# Side-chain changes in a minibinder designed against a cupin domain

The target was a Cupin type-2 domain-containing protein.

Target sequence: MSKISLQAVKEFQTERFTKRILFQQNGGVTFALHFLPGQQLPVHKHPGSDVLVLIIDGEGTIILDGVEQKVQQEDVICCSGEDTFAFHNTGNREARLFVVLNKVPDESYARDI

Starting binder sequence: HYSRAYVREIRRAAREALRLLEREIEELEALVGPNNYGVVVLEDFLRWLRAMFRGAGGNARTYEKVYEDAEWARERVRQLREALQ

This is the structural model for those sequences.
Amino acid sequence: MSKISLQAVKEFQTERFTKRILFQQNGGVTFALHFLPGQQLPVHKHPGSDVLVLIIDGEGTIILDGVEQKVQQEDVICCSGEDTFAFHNTGNREARLFVVLNKVPDESYARDI
Amino acid sequence: HYSRAYVREIRRAAREALRLLEREIEELEALVGPNNYGVVVLEDFLRWLRAMFRGAGGNARTYEKVYEDAEWARERVRQLREALQ
Repeated sequence: MSKISLQAVKEFQTERFTKRILFQQNGGVTFALHFLPGQQLPVHKHPGSDVLVLIIDGEGTIILDGVEQKVQQEDVICCSGEDTFAFHNTGNREARLFVVLNKVPDESYARDI
Repeated sequence: HYSRAYVREIRRAAREALRLLEREIEELEALVGPNNYGVVVLEDFLRWLRAMFRGAGGNARTYEKVYEDAEWARERVRQLREALQ
């Protein structure tokens, strides 16, 4: 059994968003994403997986299969890895996202950004 | 049901698509730098697709998916590159 504090991995950079891996086991990967105002996660997908996103704090806009939707603290988003997903921190504060991916194809995938 | 010949063909196509994607991401990175959001996310996606390819084990549907999504990513690279004009 393992525990990691989301505060302990909290890190923002001016150059780009950050990604910090929390857990990787049994085909699952969990990580935190950190966005200063104006930063974004461009469109992407995770074929073969299921995706769960929690907005830890802050706010922003997601684009899910081309459909734009505002999100805020404590919102939970569930989608297929076949869907395209993007996030923009359109707010004035830091935004943090917690992500769970299942069915990750290989243990060597997960890296910090 | 997939023939052995077809499995070999789609595996080869997937491998080539991944090779081209890697090269095209590197070319994009040289233009816009390593911290560009598009480059960062495309490199992460390439790692995902390579993991799928390594785990395919002769499964034709998995090779097909890798091929299709590598081609999708290659189109993303072209779009980002065109946006620089």

All structures were predicted and all binding outcomes inferred from them; nothing was measured.

Design 1. The change D69→W was made in helix 3 of the starting binder, the initial baseline. The aspartate lay against target K45 and P47, forming a salt bridge with K45 while close to the like-charged E82. The binder with D69→W was predicted to underperform the baseline by a wide margin. It could not be placed reliably on the target, but a bulky indole probably suited this charged patch poorly.

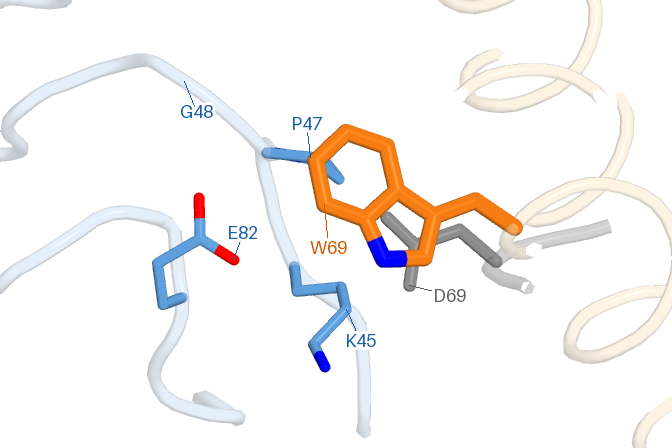
D69→W beside target K45, P47 and E82, with the old side chain in gray, the new one in orange and target residues in blue. The close-ups each come from a single predicted structure, whose polar contacts are dashed; some don't hold up in repeat predictions, and the text doesn't count them.

Design 2. R47→Y/W48→N altered neighbours in binder helix 2. R47 had hydrogen-bonded to the backbone of target S108 and Y109 and touched R111. W48 had contacted target H46, P47, S49, L101, V104, P105 and Y109, with a hydrogen bond to the P47 backbone. The variant was expected to bind far less tightly than the baseline. No dependable binding mode emerged, plausibly because asparagine could not cover the surface that tryptophan had, although the changes were not separated.

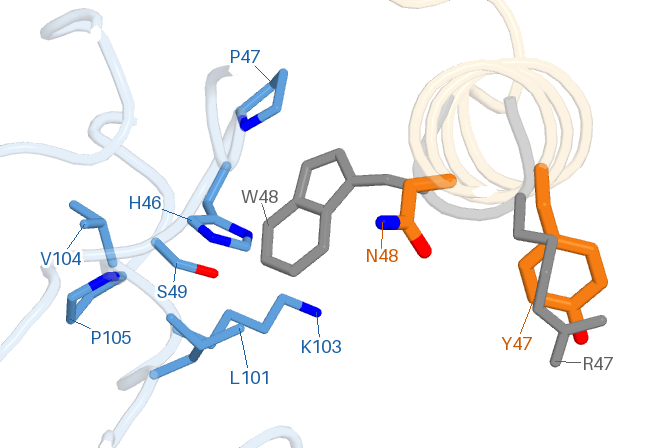
R47→Y/W48→N, with target residues including H46, P47, V104 and P105.

Design 3. R47→W/W48→T replaced the same binder pair, the arginine beside target Y109 and the tryptophan spanning target P47 and P105. Put simply, the modelled binder stuck much less tightly than the baseline. Its placement was uncertain, but the result suggested that an aromatic ring at binder position 47 could not stand in for one at 48.

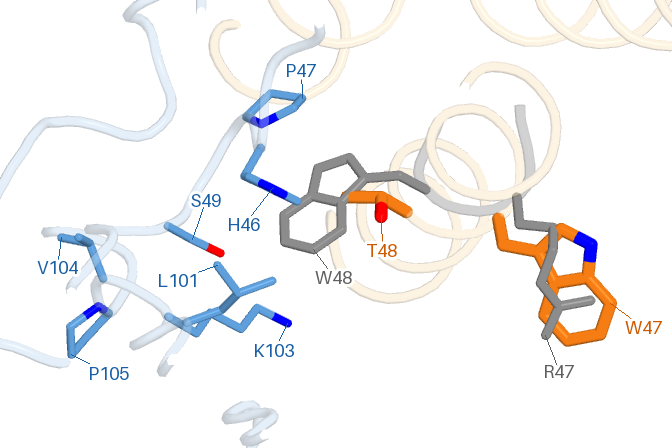
R47→W/W48→T near target H46, P47, L101 and P105.

Design 4. R47→M changed only the arginine that bonded to the target backbone at S108 and Y109. With this modification, predicted affinity held roughly steady, and the baseline was retained. Methionine rested against target R111 without those bonds, and binder D69 lost its packing against target K45 and P47. Relief of charge repulsion with R111 may have offset the losses.

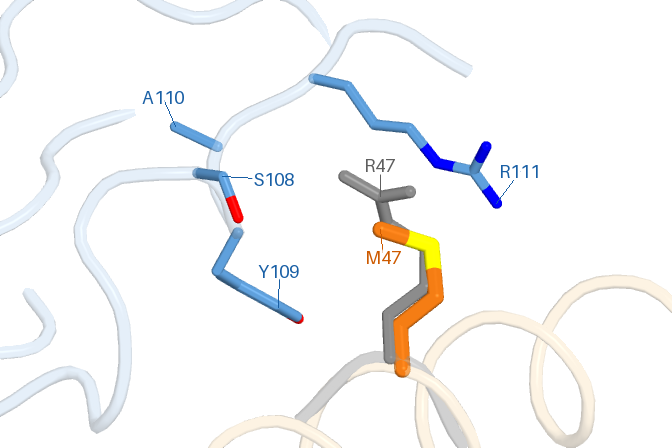
R47→M alongside target S108, Y109 and R111.

Design 5. V40→K replaced a helix 2 valine nestled against target R16, F17 and I113. In this variant, computed recognition of the target was far poorer than in the baseline. No reliable complex was obtained. Lysine would presumably have brought a charge into a largely nonpolar contact, next to the already positive R16.

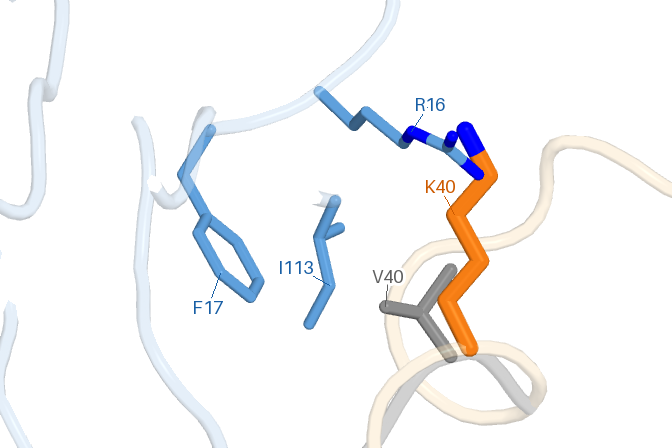
V40→K laid onto the earlier design's pose, with target R16, F17 and I113.

Design 6. W48→Y exchanged the helix 2 tryptophan, which reached the target loops bearing P47 and P105, for a smaller aromatic residue. The binder with W48→Y was predicted to outbind the baseline and took its place. Tyrosine gave up target S49 and L101 but kept the other packing partners and hydrogen-bonded to the backbones of both H46 and P47. The added polar anchoring may have outweighed the losses, which included the contacts of binder D44 with target Y109 and binder A51 with target D106.

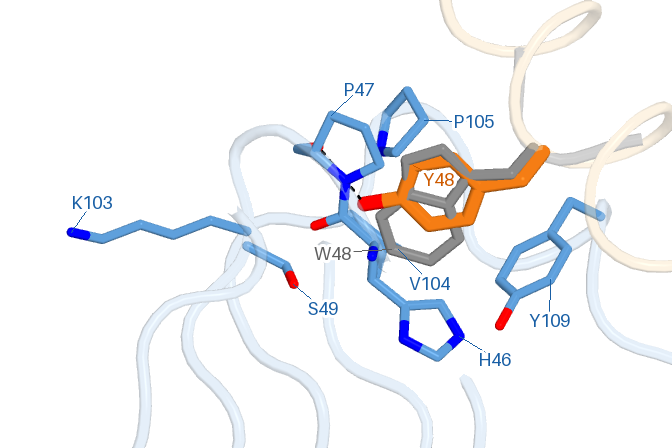
W48→Y among target H46, P47, V104, P105 and Y109.

Design 7. M52→V shortened a helix 2 side chain that touched both target P47 and P105. The variant was expected to bind much less tightly than the baseline. Valine reached only P105, and binder A51 lost contact with that proline. Methionine's length and flexibility were probably needed to bridge the two target loops.

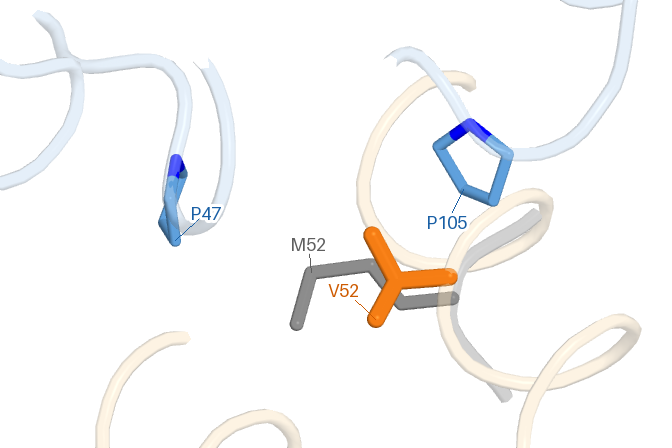
M52→V with target P47 and P105.

Design 8. Y37→E replaced a tyrosine early in helix 2 that lay across target R16, F17, Q39, Q40 and P42. In short, the change made the modelled binder stick more tightly than the baseline, and it was carried forward. Glutamate still met F17, Q40 and P42 and added a hydrogen bond to the Q40 backbone. That directional bond was apparently worth more than the ring's broader coverage.

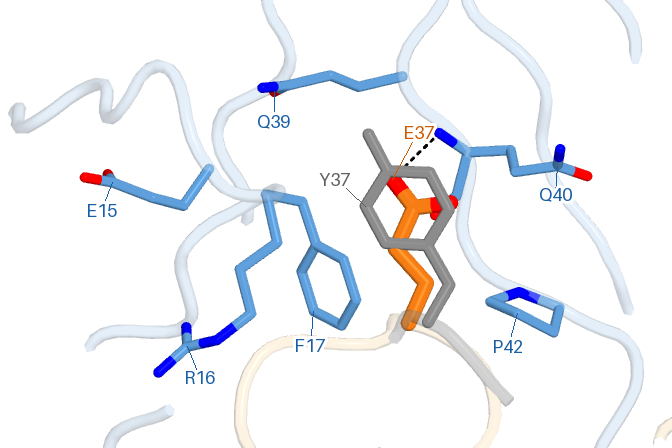
Y37→E near target R16, F17, Q40 and P42.

Design 9. R47→W replaced the helix 2 arginine, which now touched target Y109 and R111 and bonded to the Y109 backbone. Predicted affinity stayed about level, leaving the baseline unchanged. Tryptophan contacted only R111. As with methionine, losing a hydrogen bond and removing a repulsion may have cancelled out.

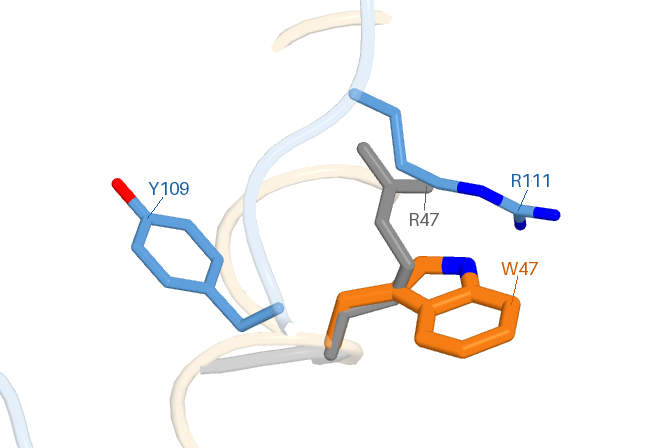
R47→W beside target Y109 and R111.

Design 10. D44→G/R76→K altered two binder helices. D44, in helix 2, had formed a salt bridge with target K19 and touched I113, while R76, in helix 3, had rested on target V43. Predicted recognition was far poorer than in the baseline. G44 merely grazed target Y109, and K76 scarcely reached V43. The lost salt bridge and glycine's tendency to destabilize helices were plausible causes, though R76→K may also have contributed.

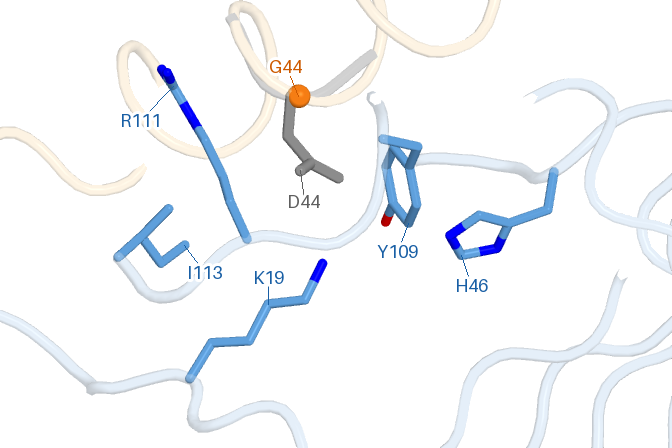
D44→G with target K19, Y109 and I113.

Design 11. R47→A/Y48→W removed the arginine beside target Y109 and R111 and the tyrosine bonded to target H46 and P47. This binder was predicted to underperform the baseline. Alanine made no lasting contact. Tryptophan recovered its original partners, and binder D44 and A51 regained target Y109 and D106, respectively, but the H46 hydrogen bond disappeared. The result agreed with the preference for tyrosine in design 6, without excluding a cost from alanine.

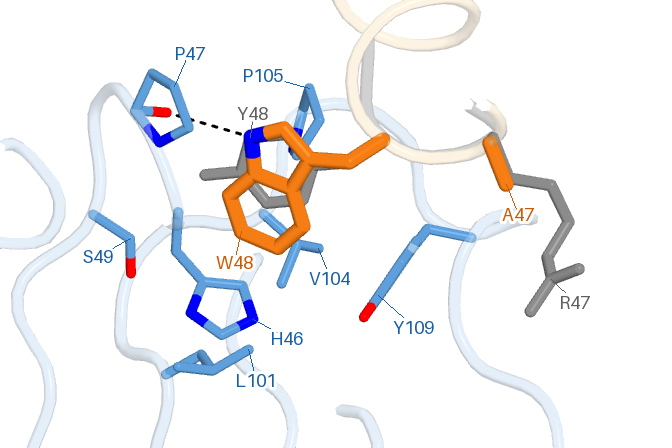
R47→A/Y48→W, with target residues including H46, P47, P105 and Y109.

Design 12. G38→N/D69→N changed a helix 2 glycine that only brushed target P42 and the helix 3 aspartate paired with target K45. The variant was expected to bind more tightly than the baseline, and both changes were kept. N38 settled against P42, while N69 hydrogen-bonded to K45 and stayed against target P47. Binder N35 lost its hold on target E15 and R16. Either the added packing or the removal of negative charge near target E82 could have helped; neither change was tested alone.

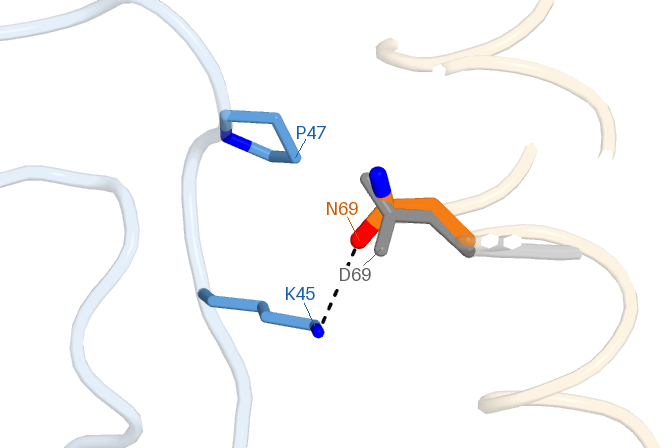
D69→N next to target K45 and P47.

Design 13. F45→V/K65→A trimmed a helix 2 phenylalanine lying on target K45 and P47 and a helix 3 lysine salt-bridged to target E82. Put simply, the modelled binder stuck about as well as before, and the baseline stood. V45 only skimmed target H44 and K45, A65 had no stable partner, and binder D44 lost its contact with target I113. The contacts did not explain why these losses were tolerated.

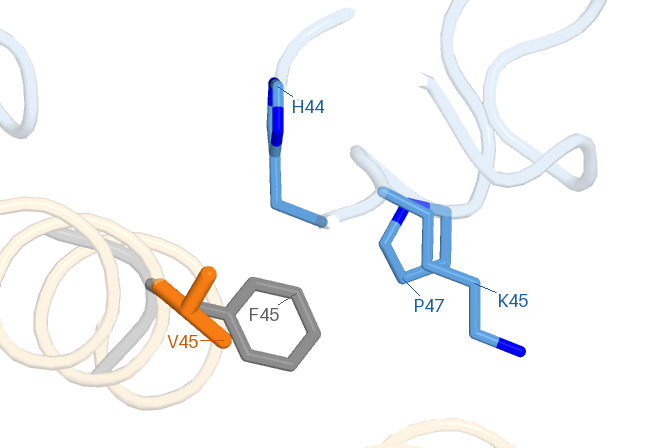
F45→V near target H44, K45 and P47.

Design 14. N69→R/R76→K modified helix 3, where N69 had bonded to target K45 and R76 had touched target V43. Predicted affinity fell far below that of the baseline. R69 kept target P47 but traded K45 for a salt bridge with E82, and binder R54 gained one with target D106. However, K76 hardly met V43, and binder W72 lost target V43 and T84. The long arginine may have disturbed this packing, although R76→K, also present in design 10, could equally have been responsible.

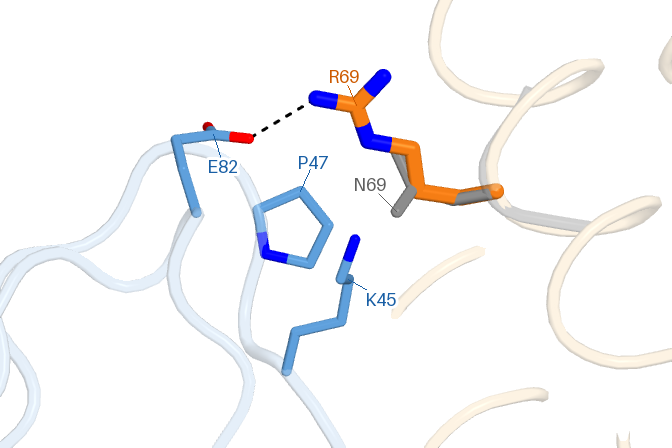
N69→R with target K45, P47 and E82.

Design 15. N69→L put a nonpolar residue of similar size in place of the asparagine that met target K45 and P47. Computed recognition was poorer than in the baseline. Leucine retained P47 but could not hydrogen-bond to K45. Binder M52 lost target P47, and binder W72 lost target V43 and T84, which new contacts from binder N35 and R54 evidently did not offset. A short polar partner for K45 seemed to help seat this region.

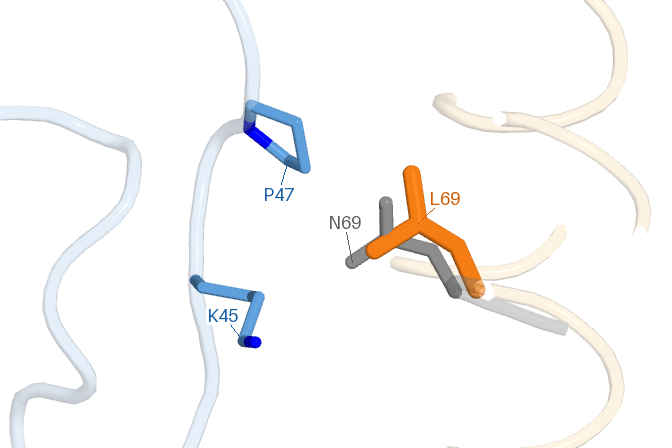
N69→L beside target K45 and P47.

Design 16. F45→W/R47→Q changed the helix 2 phenylalanine on target K45 and P47 and the arginine beside target Y109 and R111. This binder was predicted to underperform the baseline. W45 lay against target H44 and K45 and bonded to the K45 backbone, but it left P47, and binder W72 lost H44. Q47 made only glancing contacts. The two tryptophans may have competed for H44, though the glutamine's share was unresolved.

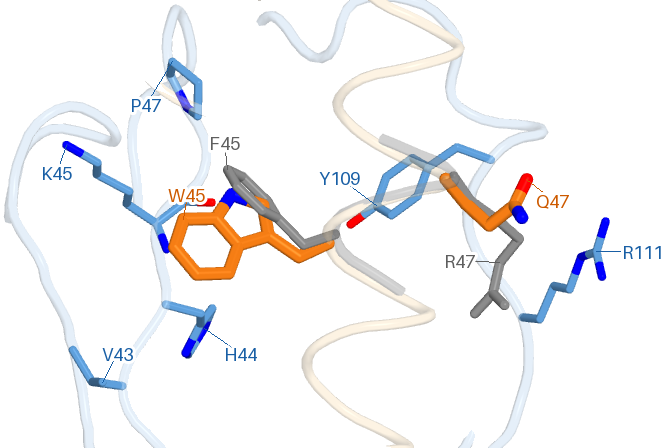
F45→W/R47→Q with target H44, K45, P47, Y109 and R111.

Design 17. N35→D added a charge to the binder loop before helix 2, where asparagine now only brushed target E15 and R16. Predicted affinity held about steady against the baseline, and the change was not kept. Aspartate formed a salt bridge with R16, perhaps too exposed to water to give a net gain.

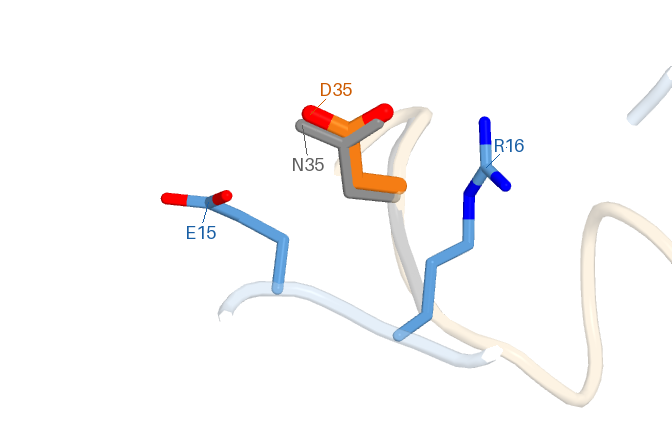
N35→D near target E15 and R16.

The best binder overall was design 12, which carried Y37→E/G38→N/W48→Y/D69→N. It was predicted to bind far better than the starting binder, and its interface was modelled with confidence.

Final binder sequence: HYSRAYVREIRRAAREALRLLEREIEELEALVGPNNENVVVLEDFLRYLRAMFRGAGGNARTYEKVYENAEWARERVRQLREALQ

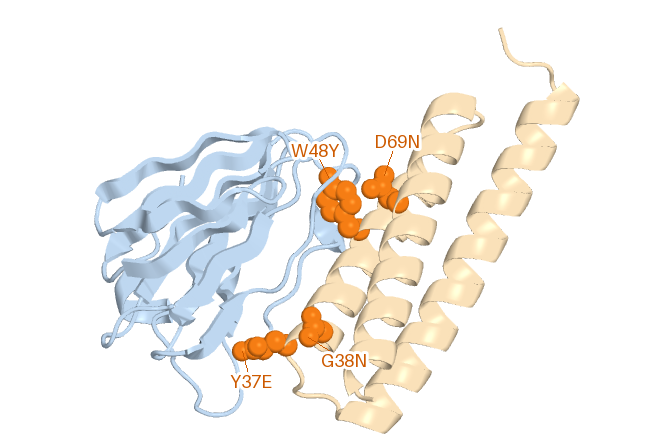
The whole final complex, with the target in pale blue, the binder in pale orange and side chains that differ from the start as orange spheres.

Taken together, the predictions favored a binder whose helix 2 bridged the target loops around P47 and P105. This called for an aromatic residue at binder position 48, preferably a tyrosine bonding to the target backbone, and a long nonpolar methionine at 52. They also favored nonpolar V40 against target F17 and I113, E37 bonded to the backbone of target Q40, and a short polar residue at 69 facing target K45, with N69 and N38 supported only as a pair. Binder D44, opposite target K19, and R76, on target V43, were best retained, though their separate contributions were unknown. Binder V41 and W72 packed around target H44 but were never varied.

Binder positions 35 and 47 tolerated the single changes tried, and 45 and 65 could be trimmed together. The predictions disfavored lysine at 40, valine at 52 and bulky or nonpolar residues at 69, along with combinations that removed the ring at 48, put glycine at 44 or enlarged the ring at 45. Adding a salt bridge was not in itself enough to improve predicted binding.